Engineer: The target is the transcriptional regulator MraZ from Chlorobium luteolum: MAGFIGKEKHAVDEKGRLMIPARFRRKFPETSGSLASKKEPASLYVMKSPDSSLELYLPDVWEEMARTISALSDFHPDERLLKTLMYESLEMVELDRQGRIPLSREFLDHAGITRDVVIIGADTKMIVWEPGRLSEVLEGSSGRFAALAGRYF

The starting binder is a nanobody: QLQLVESGGGLVQAGGSLRLSCTASGSAYVMGWFRQGPGKEREFVASISVADGSTYYADSVKGRFTISRDNAKNTLYLQMNSLKSEDTAVYYCAAIGSSGGGPLKLHWGKGTRVTVSS

Predicted starting complex, target first:
């Protein structure tokens, strides 16, 4: 299980690529070493969050998190539809050799990202925010954070 | 555990209108309405993607029912107009989501009864 902790400011480049912070990348599992010395590209699942951020998951974390949804029957129309709608908000991307992931315009628009981002490690996931939206959420939610923290701690 | 609480069901005359509500206690990525009529299997009614607001309807309700969501209240609505006797059912809210960072699951509400009299 990944333990992403920390907050970093970064930017998306003109091609929509976002650098994954090195300290987060160091927590990625080794994809496979071979005597050819060729690293296989790491992958992340990118999810549109209901709170207008992007959530990034390592594949094994996503697969465990989504196990019940993945088991929904493609032959049951209701389950197939719900499964389809869930996966519409999801994309798998590969890190390039420089540790960047491509974010499509659809995902950037969802998060309101034009350039600047804040990437937050949230233990099992990384969360990508537009800085102004993050500030608004944190200011608007201070009382709710306290209530939620009391419930969980 | 993600909890879904429906309300708004009741008895209504054919041709009338009713609005159902469903409030979720945690993060939901997809929400929808299903219904189960007497002696029938549960069937899809309508759904909405929380991320982009895309909506989908069963053919039997298209044009009469409208699904919507208030993201600030984490509440799903189903506006039902031009109700017919065949719309009589228990209406269930469903969501794919999680609570407290646990695994994603398909969650169901306990249902709200709608009875359409002729």
């Amino acid at each position: 299980m990944a333990g992403f902790i920390g907050k970093e400011k970064h930017a998306v480049d003109e091609k929509g690529r976002l650098m994954i912070p090195a300290r987060f990348r160091r927590k990625f599992p080794e994809t496979s070493g071979s005597l050819a010395s060729k690293k296989e590209p790491a992958s992340l699942y990118v999810m549109k969050s209901p709170d207008s951020s992007l959530e990034l998951y390592l594949p094994d974390v996503w697969e465990e998190m989504a196990r019940t949804i993945s088991a929904l029957s493609d032959f049951h129309p209701d389950e197939r539809l719900l499964k389809t709608l869930m996966y519409e908000s999801l994309e798998m991307v590969e890190l390039d050799r420089q540790g960047r992931i491509p974010l499509s315009r659809e995902f950037l628009d969802h998060a309101g990202i034009t350039r600047d981002v804040v990437i937050i490690g949230a233990d099992t996931k990384m969360i990508v925010w537009e800085p102004g939206r993050l500030s608004e959420v944190l200011e608007g939610s201070s009382g709710r954070f306290a209530a939620l923290a009391g419930r969980y701690f | 555990q993600l909890q879904l609480v429906e309300s708004g069901g009741g008895l209504v005359q054919a041709g009338g209108s009713l609005r159902l509500s469903c409030t979720a206690s945690g993060s939901a990525y997809v929400m929808g309405w299903f219904r189960q009529g007497p002696g029938k299997e549960r069937e899809f009614v309508a759904s909405i993607s929380v991320a982009d607001g895309s909506t989908y309807y069963a053919d039997s309700v298209k044009g009469r029912f409208t699904i919507s969501r208030d993201n600030a209240k984490n509440t799903l609505y189903l506006q039902m107009n031009s109700l017919k006797s065949e719309d009589t059912a228990v209406y269930y809210c469903a969501a794919i989501g999680s609570s407290g960072g646990g695994p994603l699951k398909l969650h169901w509400g306990k249902g709200t009864r709608v009875t359409v009299s002729s």

What is the site like?

Analyst: It is mostly helical. Hydrophobic target residues such as Trp62, Met65, Leu82 and Met86 lie alongside charged ones such as Lys48, Glu79 and Glu88. Numbering runs sequentially along each chain, not by an antibody scheme. All structures and binding outcomes here are computed, not measured.

Engineer: Consider arginine in place of the binder's Ser49, in CDR2, and phenylalanine in place of Leu104, in CDR3. The starting design has no reliable placement, so neither has contacts to report. Does this raise, lower or preserve binding?

Analyst: It raises predicted binding, and both substitutions carry forward. Arg49 forms a salt bridge with target Glu88 and a hydrogen bond to the Leu85 backbone. Phe104 nestles among target Met47, Trp62, Met65, Ala66 and Met86, while its backbone hydrogen-bonds to Met65 and Thr68. A charge pair and a filled hydrophobic pocket plausibly anchor the binder, though their contributions cannot be separated.

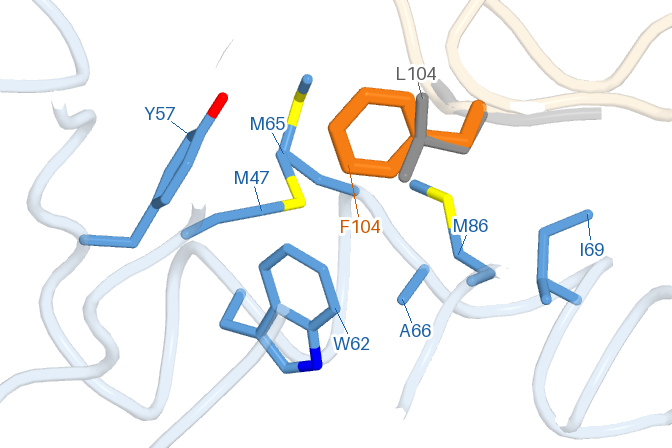
Phenylalanine (orange) in place of binder Leu104 (gray), with target residues including Met47, Trp62 and Met86 in blue. The close-ups each come from a single predicted structure, whose polar contacts are dashed; the text goes by what most predictions agree on, which may be fewer bonds.

Engineer: In CDR3, Gly102 grazes target Met65 and Pro103 rests against it. Would isoleucine in place of each improve on the best design so far?

Analyst: No, a predicted setback. The mutant has no dependable binding position. Two branched side chains may disrupt a turn that glycine and proline support.

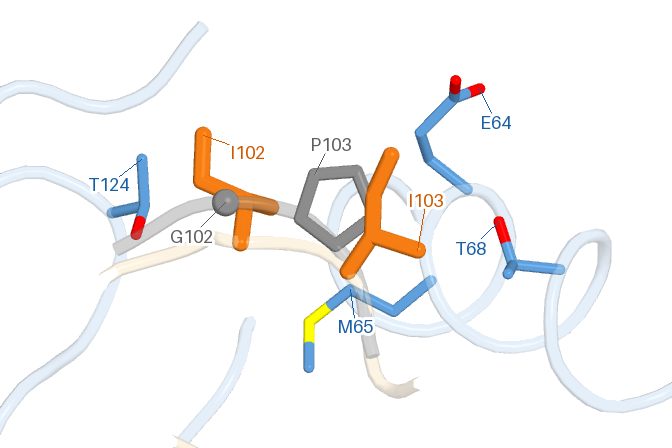
Isoleucines in place of binder Gly102 and Pro103, near target Glu64, Met65 and Thr68.

Engineer: What is expected from phenylalanine in place of Tyr29 and tryptophan in place of Gly101? Tyr29, in CDR1, contacts target Met47, Pro50 and Met86 and hydrogen-bonds to Glu55. Gly101, in CDR3, just brushes target Met65.

Analyst: Probably diminished binding, with no settled arrangement in the model. Phenylalanine lacks the hydroxyl for bonding to Glu55, and tryptophan may crowd the loop. Either could be responsible.

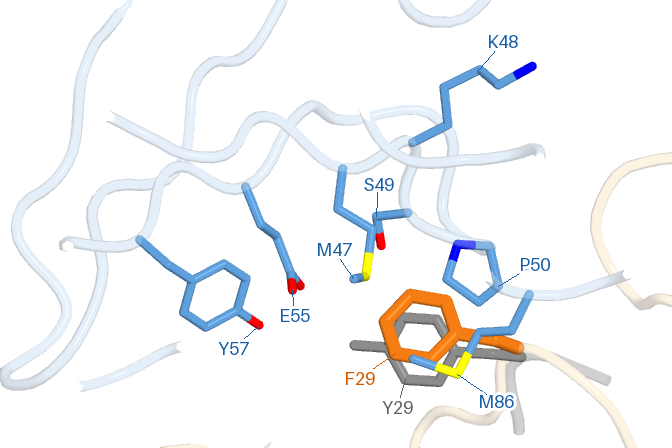
Phenylalanine in place of binder Tyr29, near target Met47, Pro50 and Glu55.

Engineer: Verdict on tryptophan in place of Ala28 and valine in place of Phe104? Ala28, in CDR1, scarcely reaches target Pro50, while Phe104 occupies the hydrophobic pocket.

Analyst: Detrimental, by prediction, and the placement becomes uncertain. Valine is probably too short to span the pocket, although the bulky tryptophan could also interfere.

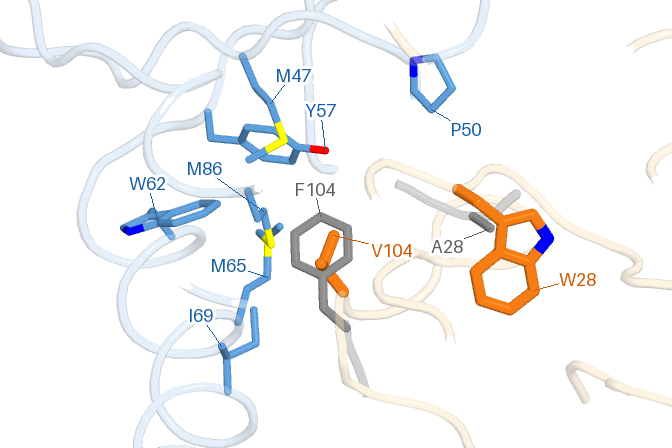
Valine in place of binder Phe104 and tryptophan in place of Ala28, with target Pro50, Trp62 and Met86.

Engineer: Is binding lost with leucine in place of both Ile96 and the pocket residue Phe104? Ile96, at the base of CDR3, lies against target Ile69, Leu82 and Met86.

Analyst: Yes, modelled binding declines, and no convincing complex emerges. Both positions stay hydrophobic, which suggests that shape matters at one or both.

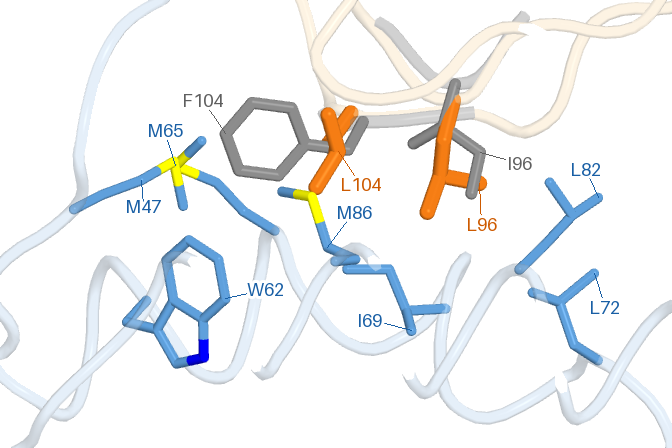
Leucines in place of binder Ile96 and Phe104, near target Ile69, Leu82 and Met86.

Engineer: Take tyrosine in place of Phe104, in that pocket, and tryptophan in place of CDR3's Leu106, which touches target Leu82. Does this mutant bind less or more avidly than the best design so far?

Analyst: Less avidly, the prediction says, with no clear docking position. The pocket may not accommodate a hydroxyl, or tryptophan may be too large at 106.

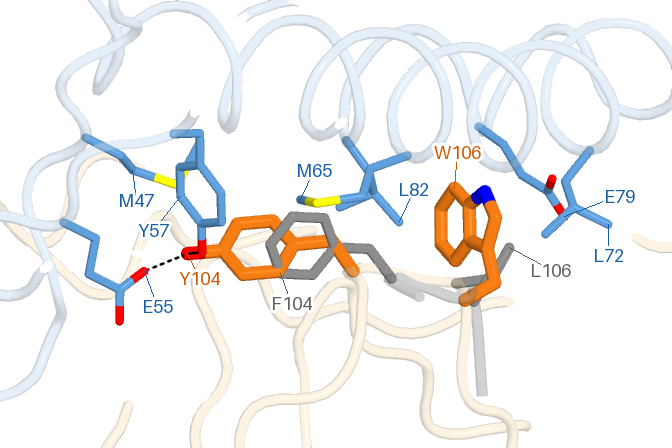
Tyrosine in place of binder Phe104 and tryptophan in place of Leu106, near target Met47, Met65 and Leu82.

Engineer: Consider serine in place of Ala51, a CDR2 residue lying against target Lys48. Does it raise, lower or preserve binding?

Analyst: It raises computed binding and is kept. Ser51 retains the Lys48 contact and hydrogen-bonds to target Ser89. Elsewhere, binder Leu106 reaches target Leu72, while Arg49 loses its bond to the target's Leu85 backbone. A small hydroxyl seems to suit this polar edge.

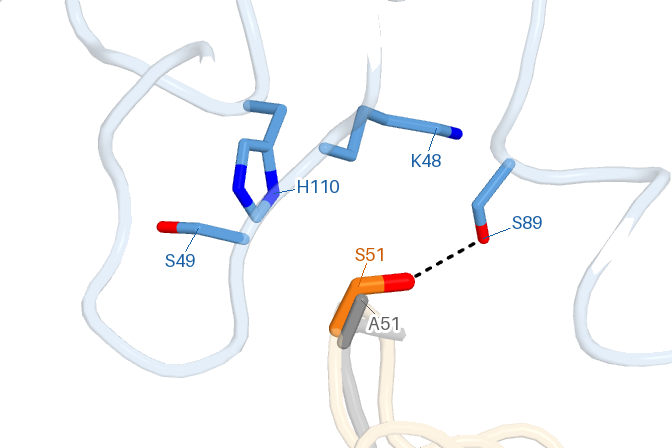
Serine in place of binder Ala51, near target Lys48, Ser89 and His110.

Engineer: Now histidine in place of Arg49, valine in place of Pro103 and phenylalanine in place of Leu106. On the target, the arginine pairs with Glu88, the proline meets Met65, and the leucine meets Leu72 and Leu82. Would switching be an improvement?

Analyst: No, a predicted setback, without a trustworthy placement. Histidine, shorter and mostly neutral, probably forfeits the salt bridge, but the CDR3 substitutions may contribute too.

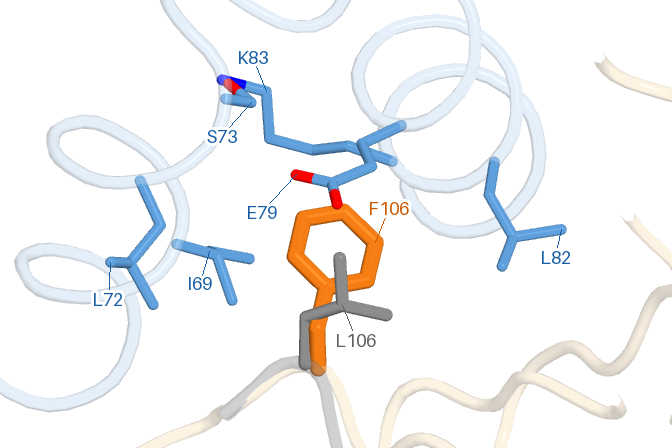
Phenylalanine in place of binder Leu106, near target Leu72, Glu79 and Leu82.

Engineer: What is the expected outcome of methionine in place of Ala28, which only grazes target Pro50?

Analyst: Probably slightly improved binding in the model, so it stays. Met28 also just grazes Pro50, while binder Phe104 gains contact with target Ile69. The methionine's own contacts do not explain the gain.

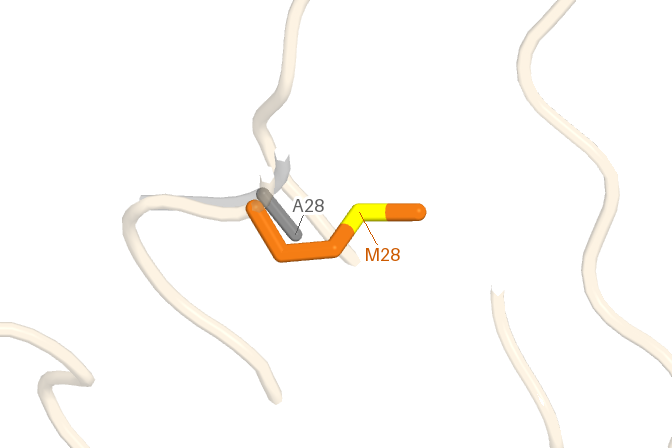
Methionine in place of binder Ala28, with no target residue close enough to draw.

Engineer: Verdict on isoleucine in place of Val30, alanine in place of Ser51 and lysine in place of Ser54? Val30, in CDR1, touches target Leu85 and Met86. Ser51 meets target Lys48 and hydrogen-bonds to Ser89 and, through backbone, His110. Ser54, in CDR2, has no consistent partner.

Analyst: Slightly beneficial, as predicted binding goes, and all three carry forward. Ile30 adds target Leu82, Ala51 keeps only Lys48, and Lys54 forms a salt bridge with target Glu88. The additions may narrowly outweigh the lost hydrogen bonds.

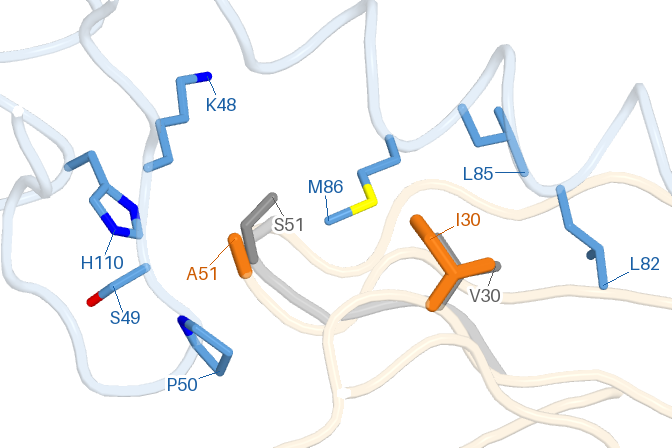
Alanine in place of binder Ser51 and isoleucine in place of Val30, near target Lys48, Leu82 and Leu85.

Engineer: Is binding lost with valine back in place of Ile30 and serine in place of Ala51? The isoleucine touches target Leu82, Leu85 and Met86, and the alanine touches Lys48.

Analyst: No, predicted binding is gained, making this the best design so far. Val30 keeps Leu82 and Leu85, and Ser51 keeps Lys48. Binder Gly100 and Gly101 gain backbone hydrogen bonds with target Gly150, while binder Asp52 loses a salt bridge to Lys48. Serine's earlier hydrogen bonds do not return, so the gain may reflect a shift in fit. Only Lys54 distinguishes this design from the one that introduced Met28, which supports a benefit from the lysine.

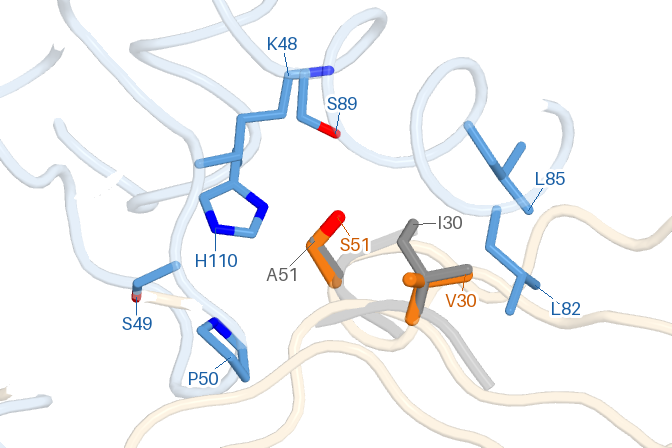
Valine in place of binder Ile30 and serine in place of Ala51, near target Lys48, Leu85 and Ser89.

Engineer: Take alanine in place of Ser51, beside target Lys48, and leucine in place of Phe104, in the pocket. Does this mutant bind less or more avidly?

Analyst: Far less avidly, by prediction. Leu104 keeps the backbone bonds and touches target Ile69 and Met86, but no longer packs against Met47, Trp62, Met65 or Ala66. Ala51 adds a backbone bond to target His110. Binder Tyr29 loses target Glu55, and binder Ser27 loses Arg151. Binder Asp52 regains its bridge to Lys48, but it and Arg49 now sit near like charges. An underfilled pocket is a likely cause, though alanine may share the blame.

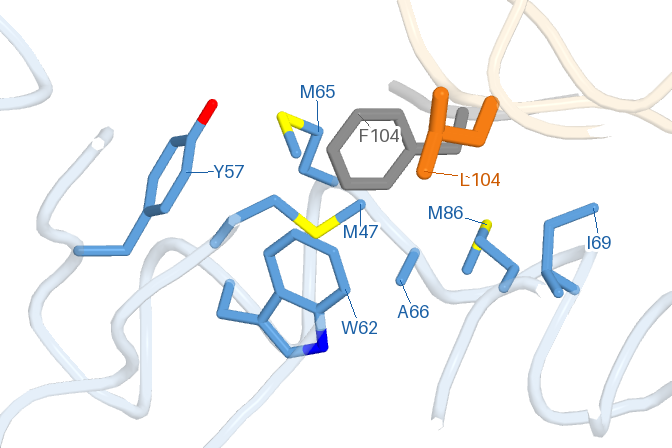
Leucine in place of binder Phe104, near target Met47, Trp62, Ile69 and Met86.

Engineer: Consider lysine in place of Leu106, which now rests against target Glu79. Does it raise, lower or preserve binding?

Analyst: It sharply lowers predicted binding, leaving no well-defined complex. A nearby glutamate does not guarantee a useful salt bridge. This position has also touched target Leu72 and Leu82, so it probably needs a nonpolar side chain.

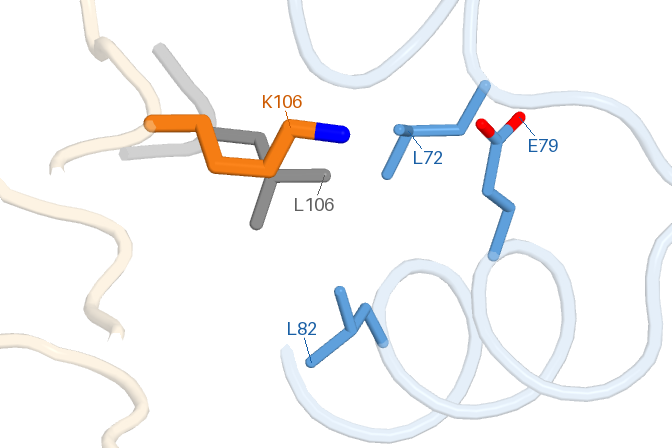
Lysine in place of binder Leu106, near target Leu72, Glu79 and Leu82.

Engineer: Would histidine in place of Gly101 and methionine in place of Phe104 improve on the best design so far? The glycine bonds to the backbone of target Gly150, and the phenylalanine fills the pocket.

Analyst: No, a large predicted setback, and the binder cannot be placed reliably. Histidine may distort the glycine-rich loop, and flexible methionine may replace a flat ring poorly.

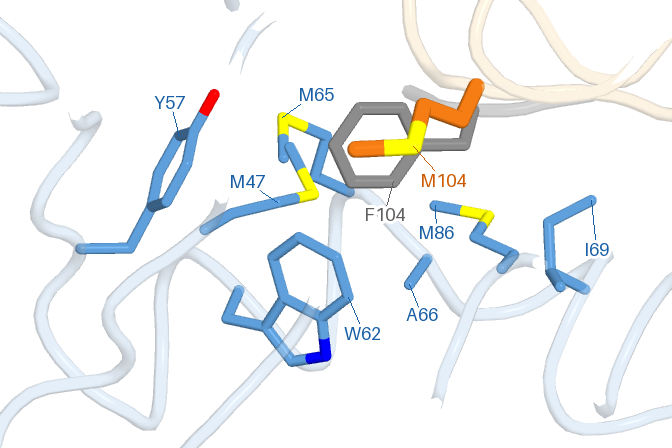
Methionine in place of binder Phe104, near target Trp62, Met65 and Met86.

Engineer: Which design is best overall?

Analyst: The one with Met28, Arg49, Ser51, Lys54 and Phe104. Its predicted binding is far better than the start's, with moderate confidence in the interface. Its sequence is: QLQLVESGGGLVQAGGSLRLSCTASGSMYVMGWFRQGPGKEREFVASIRVSDGKTYYADSVKGRFTISRDNAKNTLYLQMNSLKSEDTAVYYCAAIGSSGGGPFKLHWGKGTRVTVSS

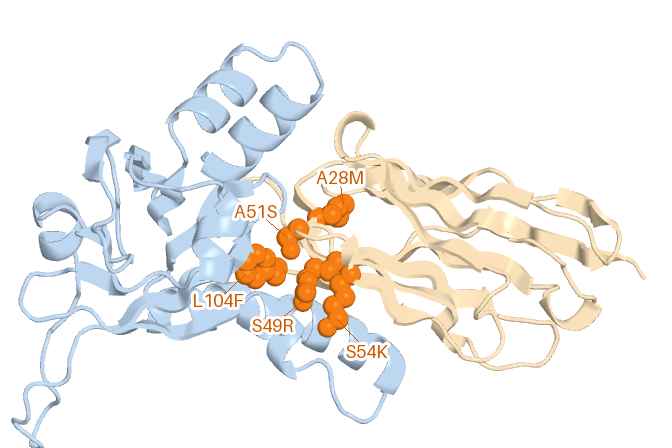
The whole final complex, with the target pale blue, the binder pale orange and side chains that differ from the start as orange spheres.

Engineer: What does this target want from a binder?

Analyst: The predictions favor a closely fitted hydrophobic center. Phe104 fills the pocket around target Met47, Trp62 and Met86, with binder Ile96 and Val30 against the helix bearing Leu82, and Tyr29 bonding to target Glu55. In CDR2, they favor positive side chains at 49 and 54 facing target Glu88, and a small polar serine at 51. In CDR3, they favor keeping the glycines at 100 to 102, Pro103 and Leu106.

The clearest thing to avoid is lysine at 106. Every mutant that replaces Phe104, enlarges Gly101 or Gly102, or puts an aromatic ring at 106 also has weaker predicted binding, although those substitutions always come with others.